# Substitutions at a nanobody interface with TusA

The starting design was a nanobody that lay with its CDR3 along a strand of the bacterial sulfurtransferase TusA, while CDR1 and CDR2 met a neighbouring helix. All structures and outcomes here were computed, and none was measured in an experiment.

Target sequence: MKQLELDARRLLCPLPVIKTQNKVAELSSGDLLKVICTDPGALSDIPAWARIHGHQIVESVEEGDEITITVRVGA

Starting nanobody, numbered sequentially rather than by an antibody scheme: EVQLVESGGGLVQPGGSLRLSCTTSTSFRKVKDMGWYRQAPGKQRELVASIDRGGSTVYADSMKGRFTISRDNARNTVFLEMNNLTTEDTAVYYCNAYVAVTRRRSESYWGQGTQVTVSS

Folding the sequences together gives this model.
Amino acid sequence: MKQLELDARRLLCPLPVIKTQNKVAELSSGDLLKVICTDPGALSDIPAWARIHGHQIVESVEEGDEITITVRVGA
Amino acid sequence: EVQLVESGGGLVQPGGSLRLSCTTSTSFRKVKDMGWYRQAPGKQRELVASIDRGGSTVYADSMKGRFTISRDNARNTVFLEMNNLTTEDTAVYYCNAYVAVTRRRSESYWGQGTQVTVSS
């Protein structure tokens, strides 16, 4: 199981979800990807994308201007 | 801490049906989405179906219209109706909920699983 970070700060939707999708394609089932965003639209877009594609959202946390969404890669 | 309790698993013959239930310890107002996943021996956990707060559903392609997810908000319960079961559906079925624990933090929770066995 790998844990990686993806910096998607200062990107506007749909770019954070697109970058997340591209990075996840390089990962294996069970890997964790922590996506760091600043566009509040990511709070809706990334979980919706994950649901459709069978990935799991482990958590989301908002601190100041930053949003961190942790995705567990599905099969 | 949010607790999820699955029930409804068991032994069933091929072609049969089961209905799984998952009850949360928290109000559905806090639940962003819920879903069912399954894991067969030696395989990875995979999505079966999910449902969001608005009732929008997603199903894995392999379910082929045989499974239906639904929710009962008054009972804090989500259901999975499984029809026309085959031996390939044998697995432990897990409930998952993605919950707003504070206004700025959301987390996923898993049940302990319920065994479904399809066998002659």

In CDR3, Arg104, Ser106 and Ser108 formed backbone hydrogen bonds with the backbone of target Glu62, Ser60 and Val58, as paired strands do. Binder Arg105 made a salt bridge with target Glu59, and binder Tyr98 rested against target Pro47 and Ile57. At the helix, the nanobody's Asp33, Ser50 and Asp52 surrounded target Arg51. Framework residues Gln44, Leu47 and Trp110 reached target Ser29, Gly54 and Gln56, respectively.

Each step altered the incumbent, meaning the best nanobody up to that point.

## Step 1: phenylalanine 28 to glycine

Predicted affinity stayed about level with this CDR1 substitution, and the starting design remained the incumbent. Neither residue had a lasting contact with TusA, which probably explains why losing a whole ring mattered so little. Elsewhere, binder Tyr37 gained contact with target Gln56, while binder Tyr98 lost it with target Pro47.

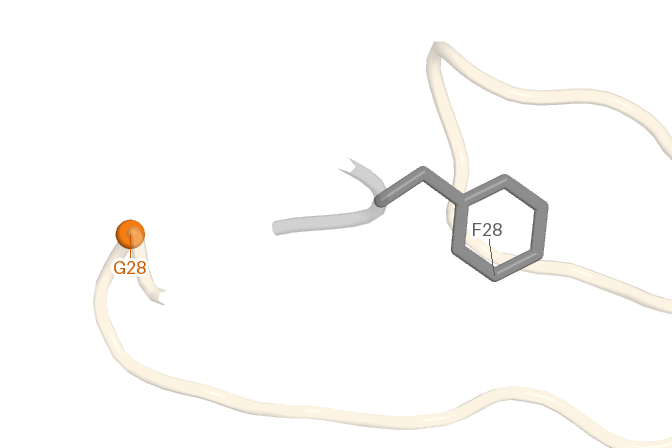
Phenylalanine 28 to glycine, with the old binder overlaid on the new pose, old side chain in gray and new residue in orange; target residues, blue in close-ups, are too distant to appear. Throughout, dashed lines are the polar contacts of just the one model drawn; the discussion ignores those that don't recur across predictions.

## Step 2: aspartate 33 to isoleucine

The modelled interaction got stronger, and Ile33 was carried forward in CDR1. Both side chains lay against target Arg51, but the aspartate had formed no salt bridge with it. Arginine has a hydrocarbon stem and a flat head, which isoleucine may have covered better.

Binder Ser50 also exchanged its packing against target Arg51 for a backbone hydrogen bond. Binder Tyr37 met target Gln56, and binder Tyr98 traded target Pro47 for Glu59.

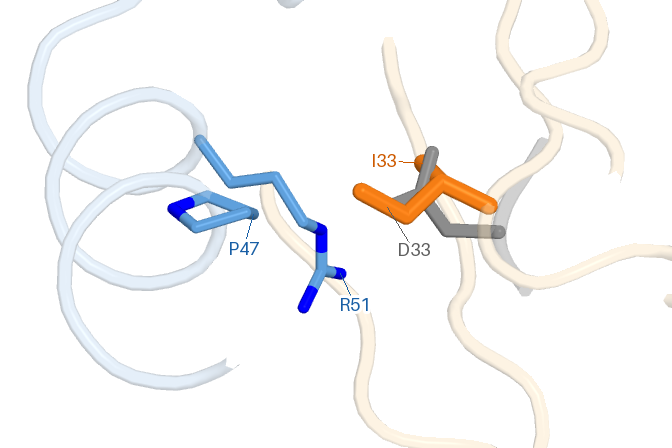
Aspartate 33 to isoleucine, beside target Pro47 and Arg51.

## Step 3: tyrosine 98 to histidine, arginine 104 to isoleucine, serine 106 to threonine

This CDR3 variant was predicted to bind far worse and was dropped. In the incumbent, Tyr98 had hydrogen-bonded to target Ser60, while Arg104 and Ser106 paired with the target strand. Histidine has a shorter reach, and the other replacements branch close to the backbone. The variant could not be placed reliably, however, so the cause remained open.

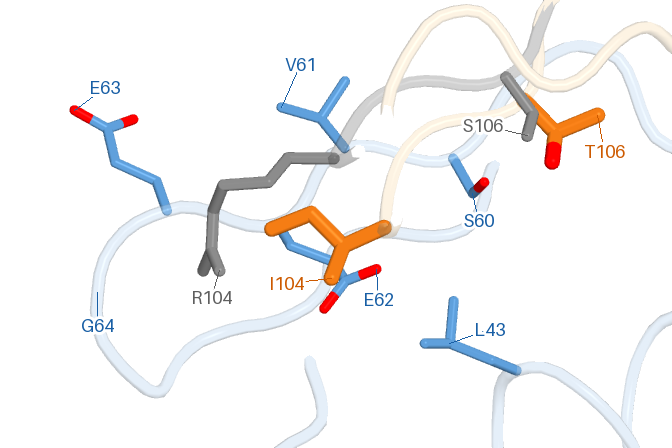
Arginine 104 to isoleucine and serine 106 to threonine, overlaid on the earlier pose near target Ser60 to Gly64.

## Step 4: isoleucine 51 to valine, threonine 57 to proline, glutamate 107 to leucine

Predicted affinity rose, and all three substitutions joined Ile33 in the incumbent. Binder positions 51 and 57, in CDR2, only grazed target Arg51 before and after. In CDR3, Glu107 had held a negative charge near target Glu59, whereas Leu107 packed against that residue. Relief of repulsion is a plausible explanation, though this substitution was never tested alone. Binder Ser50 also regained its packing against target Arg51.

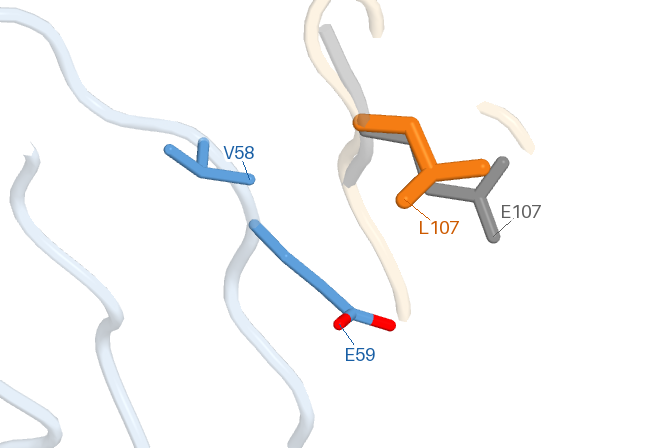
Glutamate 107 to leucine, beside target Val58 and Glu59.

## Step 5: tyrosine 98 to valine, arginine 105 to glutamine, serine 106 to lysine

The modelled interaction became much weaker, so the incumbent stood. Its Tyr98 touched target Pro47 and Ile57 and bonded to target Ser60, and its Arg105 paired with target Glu59. Valine lacks the ring and hydroxyl, glutamine lacks the charge, and lysine adds length within the paired strand. Any of these could have hurt, but no dependable pose emerged.

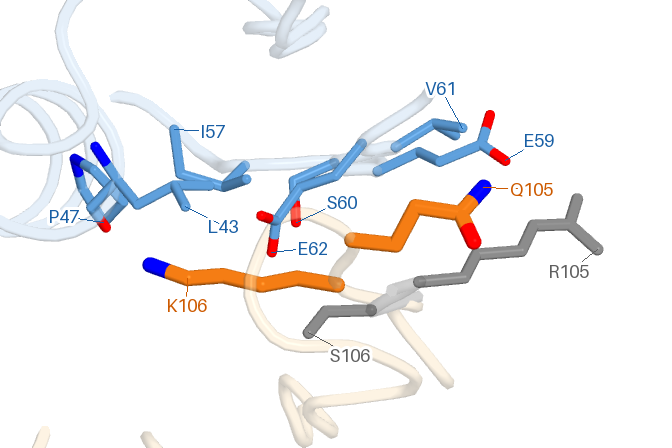
Arginine 105 to glutamine and serine 106 to lysine, overlaid on the earlier pose near target Glu59, Ser60 and Val61.

## Step 6: valine 58 to isoleucine, asparagine 96 to serine, serine 108 to phenylalanine

Predicted affinity fell sharply, and none of these was kept. In CDR2, the isoleucine preserved valine's contacts with target Arg51 and Ile52. In CDR3, Ser96 lost a faint contact with target Gln56. Phe108 kept the backbone pairing and lay against the strand, but gave up serine's hydrogen bonds to target Gln56 and the target Ile57 backbone. Binder Tyr37 also lost contact with target Gln56. The added nonpolar surface may have been poor compensation for those polar bonds.

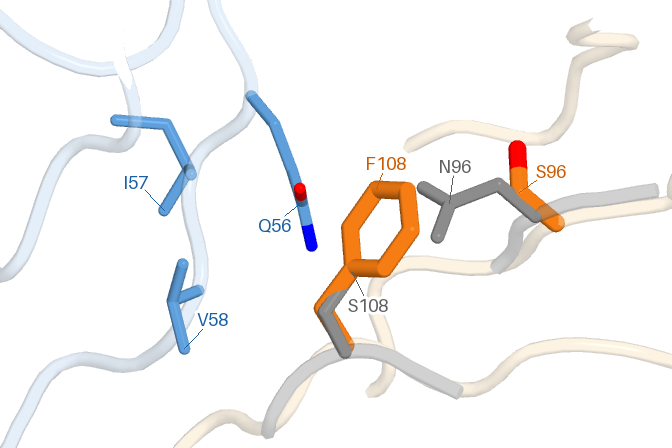
Serine 108 to phenylalanine and asparagine 96 to serine, with target Gln56, Ile57 and Val58.

## Step 7: aspartate 52 to serine, proline 57 to alanine, arginine 104 to tyrosine

Together these were predicted to bind much worse than the incumbent. Binder Ser52 hardly reached target Arg51, where aspartate had made a salt bridge. Binder Ala57 stayed peripheral, and Tyr104 retained arginine's contacts with target Glu62. The missing bridge was the most visible suspect, despite a new hydrogen bond from binder Ser56 to target Arg51.

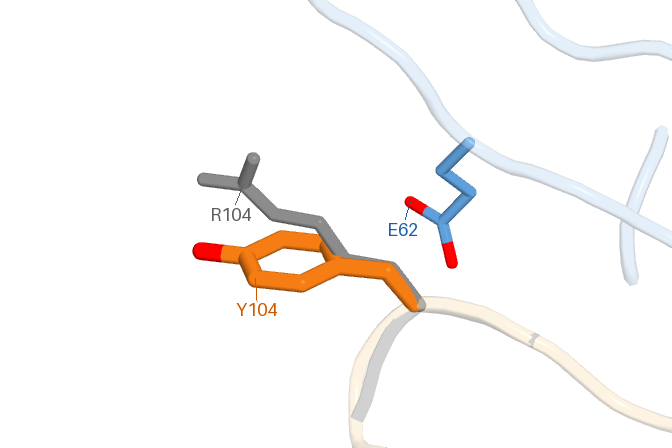
Arginine 104 to tyrosine, against target Glu62.

## Step 8: isoleucine 33 to glutamine, valine 51 to leucine, tyrosine 98 to isoleucine

A large fall in predicted affinity left the incumbent in place. Binder Gln33 still lay against target Arg51, and Leu51 remained marginal. Binder Ile98 kept contact with target Ile57 but lost target Pro47 and the hydrogen bond to target Ser60, suggesting that it filled only part of tyrosine's role. The bond from binder Ser108 to target Gln56 disappeared too.

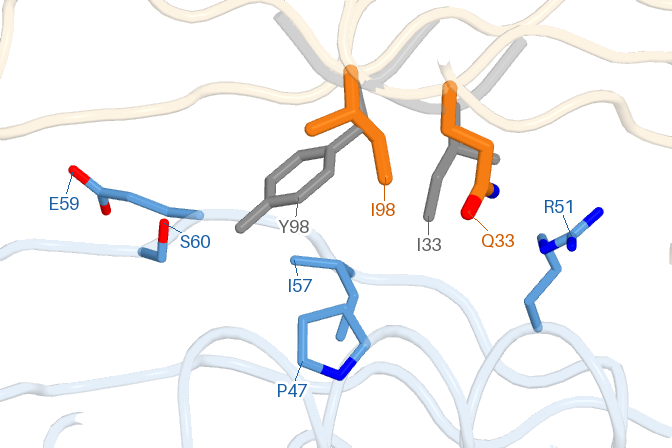
Tyrosine 98 to isoleucine and isoleucine 33 to glutamine, among target Pro47, Arg51, Ile57 and Ser60.

## Step 9: serine 50 to lysine

This CDR2 substitution greatly weakened the modelled interaction and was discarded. Ser50 had fitted closely against target Arg51 and hydrogen-bonded to it. The lysine variant had no trustworthy pose, but a long, positive side chain beside an arginine could bring both crowding and repulsion.

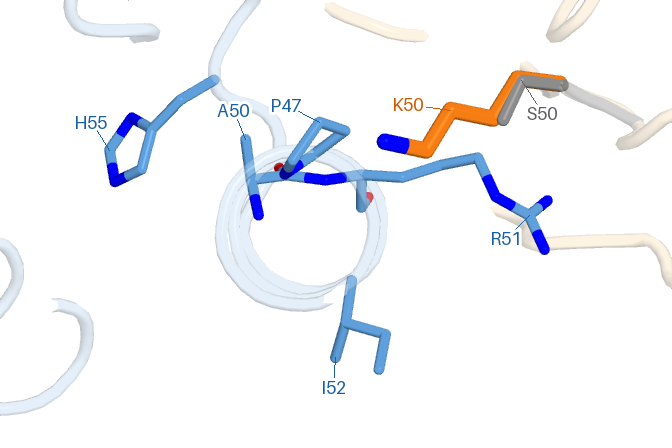
Serine 50 to lysine, overlaid on the earlier pose near target Ala50, Arg51 and Ile52.

## Step 10: serine 106 to leucine

Predicted affinity dropped steeply, and the serine stayed. It had paired with target Ser60 through the backbone, which leucine could in principle also do, yet the variant found no convincing placement. Perhaps the strands could approach closely only with a small side chain here.

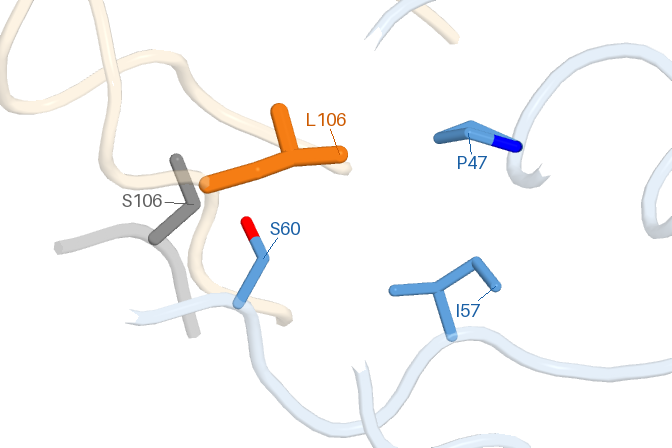
Serine 106 to leucine, with target Pro47, Ile57 and Ser60.

## Step 11: isoleucine 33 to alanine

The alanine variant was predicted to bind far worse and was set aside. It only brushed target Arg51, which isoleucine had packed against. Hydrogen bonds from binder Ser50 to that arginine and from binder Ser108 to target Gln56 were also lost. Read with step 2, this suggested that isoleucine supplied useful bulk beyond simply removing a charge.

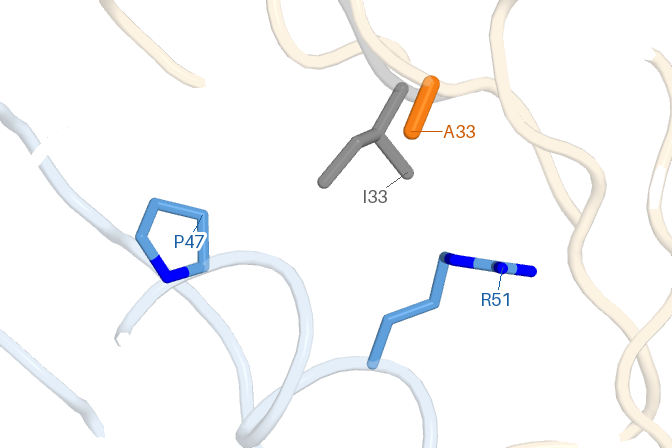
Isoleucine 33 to alanine, beside target Pro47 and Arg51.

## Step 12: serine 50 to leucine

With leucine, the modelled interaction was much weaker than the incumbent's. Serine's snug, hydrogen-bonded contact with target Arg51 gave way to a complex too uncertain to interpret. Since neutral leucine fared badly as lysine had, excess size or loss of the hydroxyl explained the pair better than charge alone.

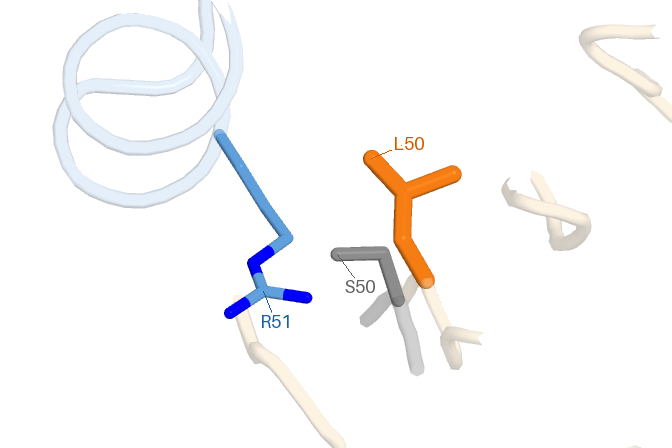
Serine 50 to leucine, beside target Arg51.

## Step 13: isoleucine 33 to glutamate, serine 50 to aspartate, valine 58 to glutamine

Predicted affinity fell a long way, and the incumbent was retained. Both new acids formed salt bridges with target Arg51, but Ser50's hydrogen bonds were gone. Binder Gln58 touched target Ile52 without valine's contact to the arginine, and framework Leu47 lost target Gly54. Clustering acids near binder Asp52 may have cost more in repulsion and lost hydration than the bridges returned.

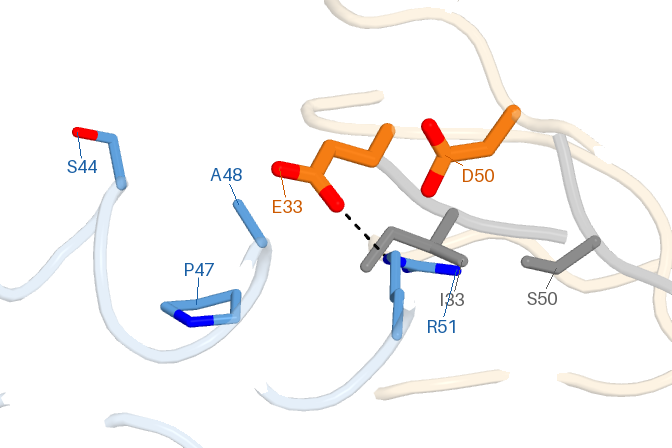
Isoleucine 33 to glutamate and serine 50 to aspartate, with target Pro47, Ala48 and Arg51.

## Step 14: aspartate 52 to glycine, tyrosine 98 to glutamate, serine 106 to glycine

This combination was predicted to bind far worse and went no further. It removed the acid that paired with target Arg51, replaced the ring beside target Pro47 and Ile57 with a charge, and probably loosened the backbone opposite target Ser60. No reliable structure resulted, and the three effects could not be separated.

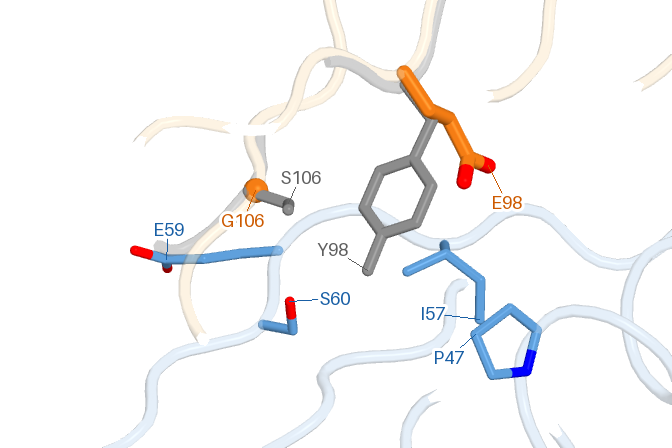
Tyrosine 98 to glutamate and serine 106 to glycine, overlaid on the earlier pose near target Pro47, Ile57 and Ser60.

## Step 15: lysine 32 to arginine, arginine 104 to tyrosine, serine 108 to aspartate

The modelled interaction weakened severely, leaving the incumbent unchanged. Lys32 in CDR1 had scarcely reached target Ser60, whereas Arg104 and Ser108 held opposite ends of the strand pairing. Aspartate cannot normally donate a side-chain hydrogen bond as serine does, which may have mattered, but the new contacts could not be established.

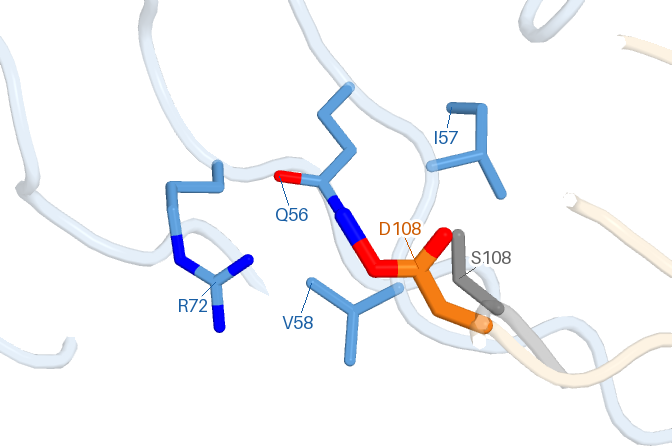
Serine 108 to aspartate, with target Gln56, Ile57, Val58 and Arg72.

## Step 16: proline 57 to glutamate, serine 106 to asparagine, serine 108 to isoleucine

Predicted affinity fell heavily, and the set was rejected. Binder Pro57 had been at the fringe of the interface, while both serines sat against the target strand. Enlarging them might have obstructed the pairing, although the variant's placement was too uncertain to confirm this.

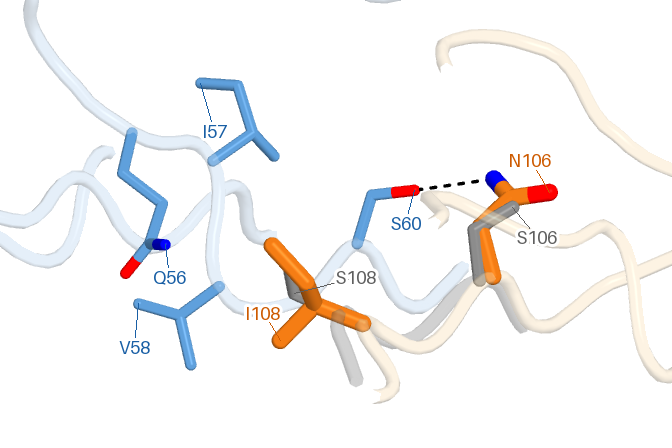
Serine 108 to isoleucine and serine 106 to asparagine, along target Gln56, Ile57, Val58 and Ser60.

## Step 17: aspartate 52 to threonine

The threonine variant was predicted to bind worse, so Asp52 stayed. Threonine still packed against target Arg51 but could not form the salt bridge, and binder Ser108 lost its bond to target Gln56. As a single substitution, this supported the inference from step 7 that the negative charge was useful here.

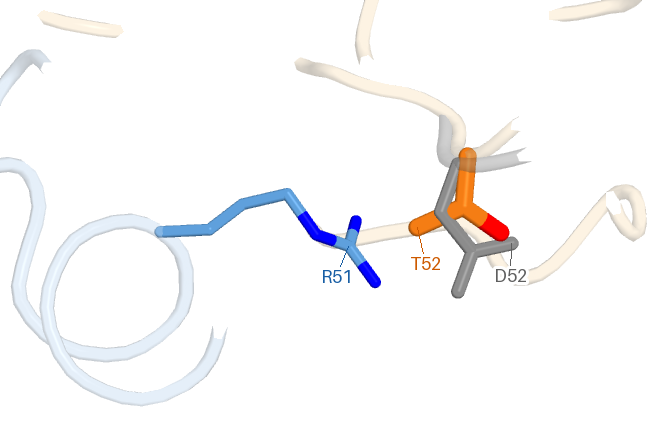
Aspartate 52 to threonine, beside target Arg51.

## Step 18: serine 108 to tyrosine

A much weaker modelled interaction ruled this substitution out. Ser108 had hydrogen-bonded to target Gln56, Ile57 and Val58, whereas the tyrosine variant gave no credible pose. Tyrosine carries its hydroxyl at the far end of a large ring, so the site probably suited a small donor close to the backbone.

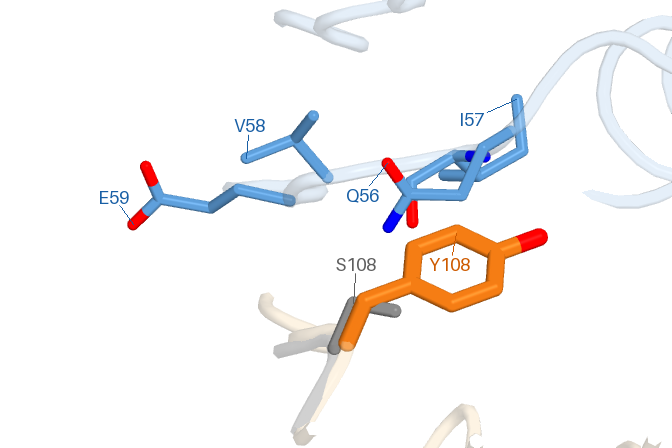
Serine 108 to tyrosine, overlaid on the earlier pose along target Gln56 to Glu59.

## The resulting design and what TusA favored

The best design came from step 4 and carried aspartate 33 to isoleucine, isoleucine 51 to valine, threonine 57 to proline and glutamate 107 to leucine. It was predicted to bind far better than the start, with moderate confidence in the modelled interface.

Final sequence: EVQLVESGGGLVQPGGSLRLSCTTSTSFRKVKIMGWYRQAPGKQRELVASVDRGGSPVYADSMKGRFTISRDNARNTVFLEMNNLTTEDTAVYYCNAYVAVTRRRSLSYWGQGTQVTVSS

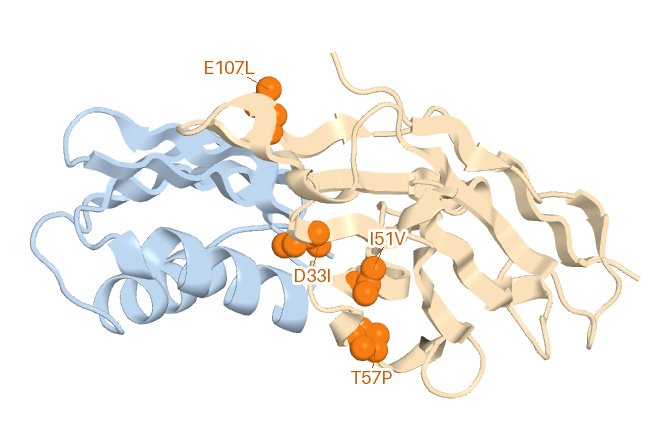
The final complex, with TusA in pale blue, the nanobody in pale orange and side chains that differ from the start as orange spheres.

Around target Arg51, the predictions favored a mixed set of binder side chains: bulky, nonpolar isoleucine at 33, small, polar serine at 50 and negatively charged aspartate at 52. Single substitutions supported each choice.

Along the target strand from Gln56 to Glu62, they favored backbone pairing with CDR3 and small serines at binder positions 106 and 108. Tyrosine at 98 and an uncharged leucine at 107 also appeared preferable, though that evidence came only from combined substitutions. The predictions argued against shrinking binder position 33, removing the charge at 52, crowding extra acids around the target's arginine, or putting large side chains at binder positions 50, 106 and 108.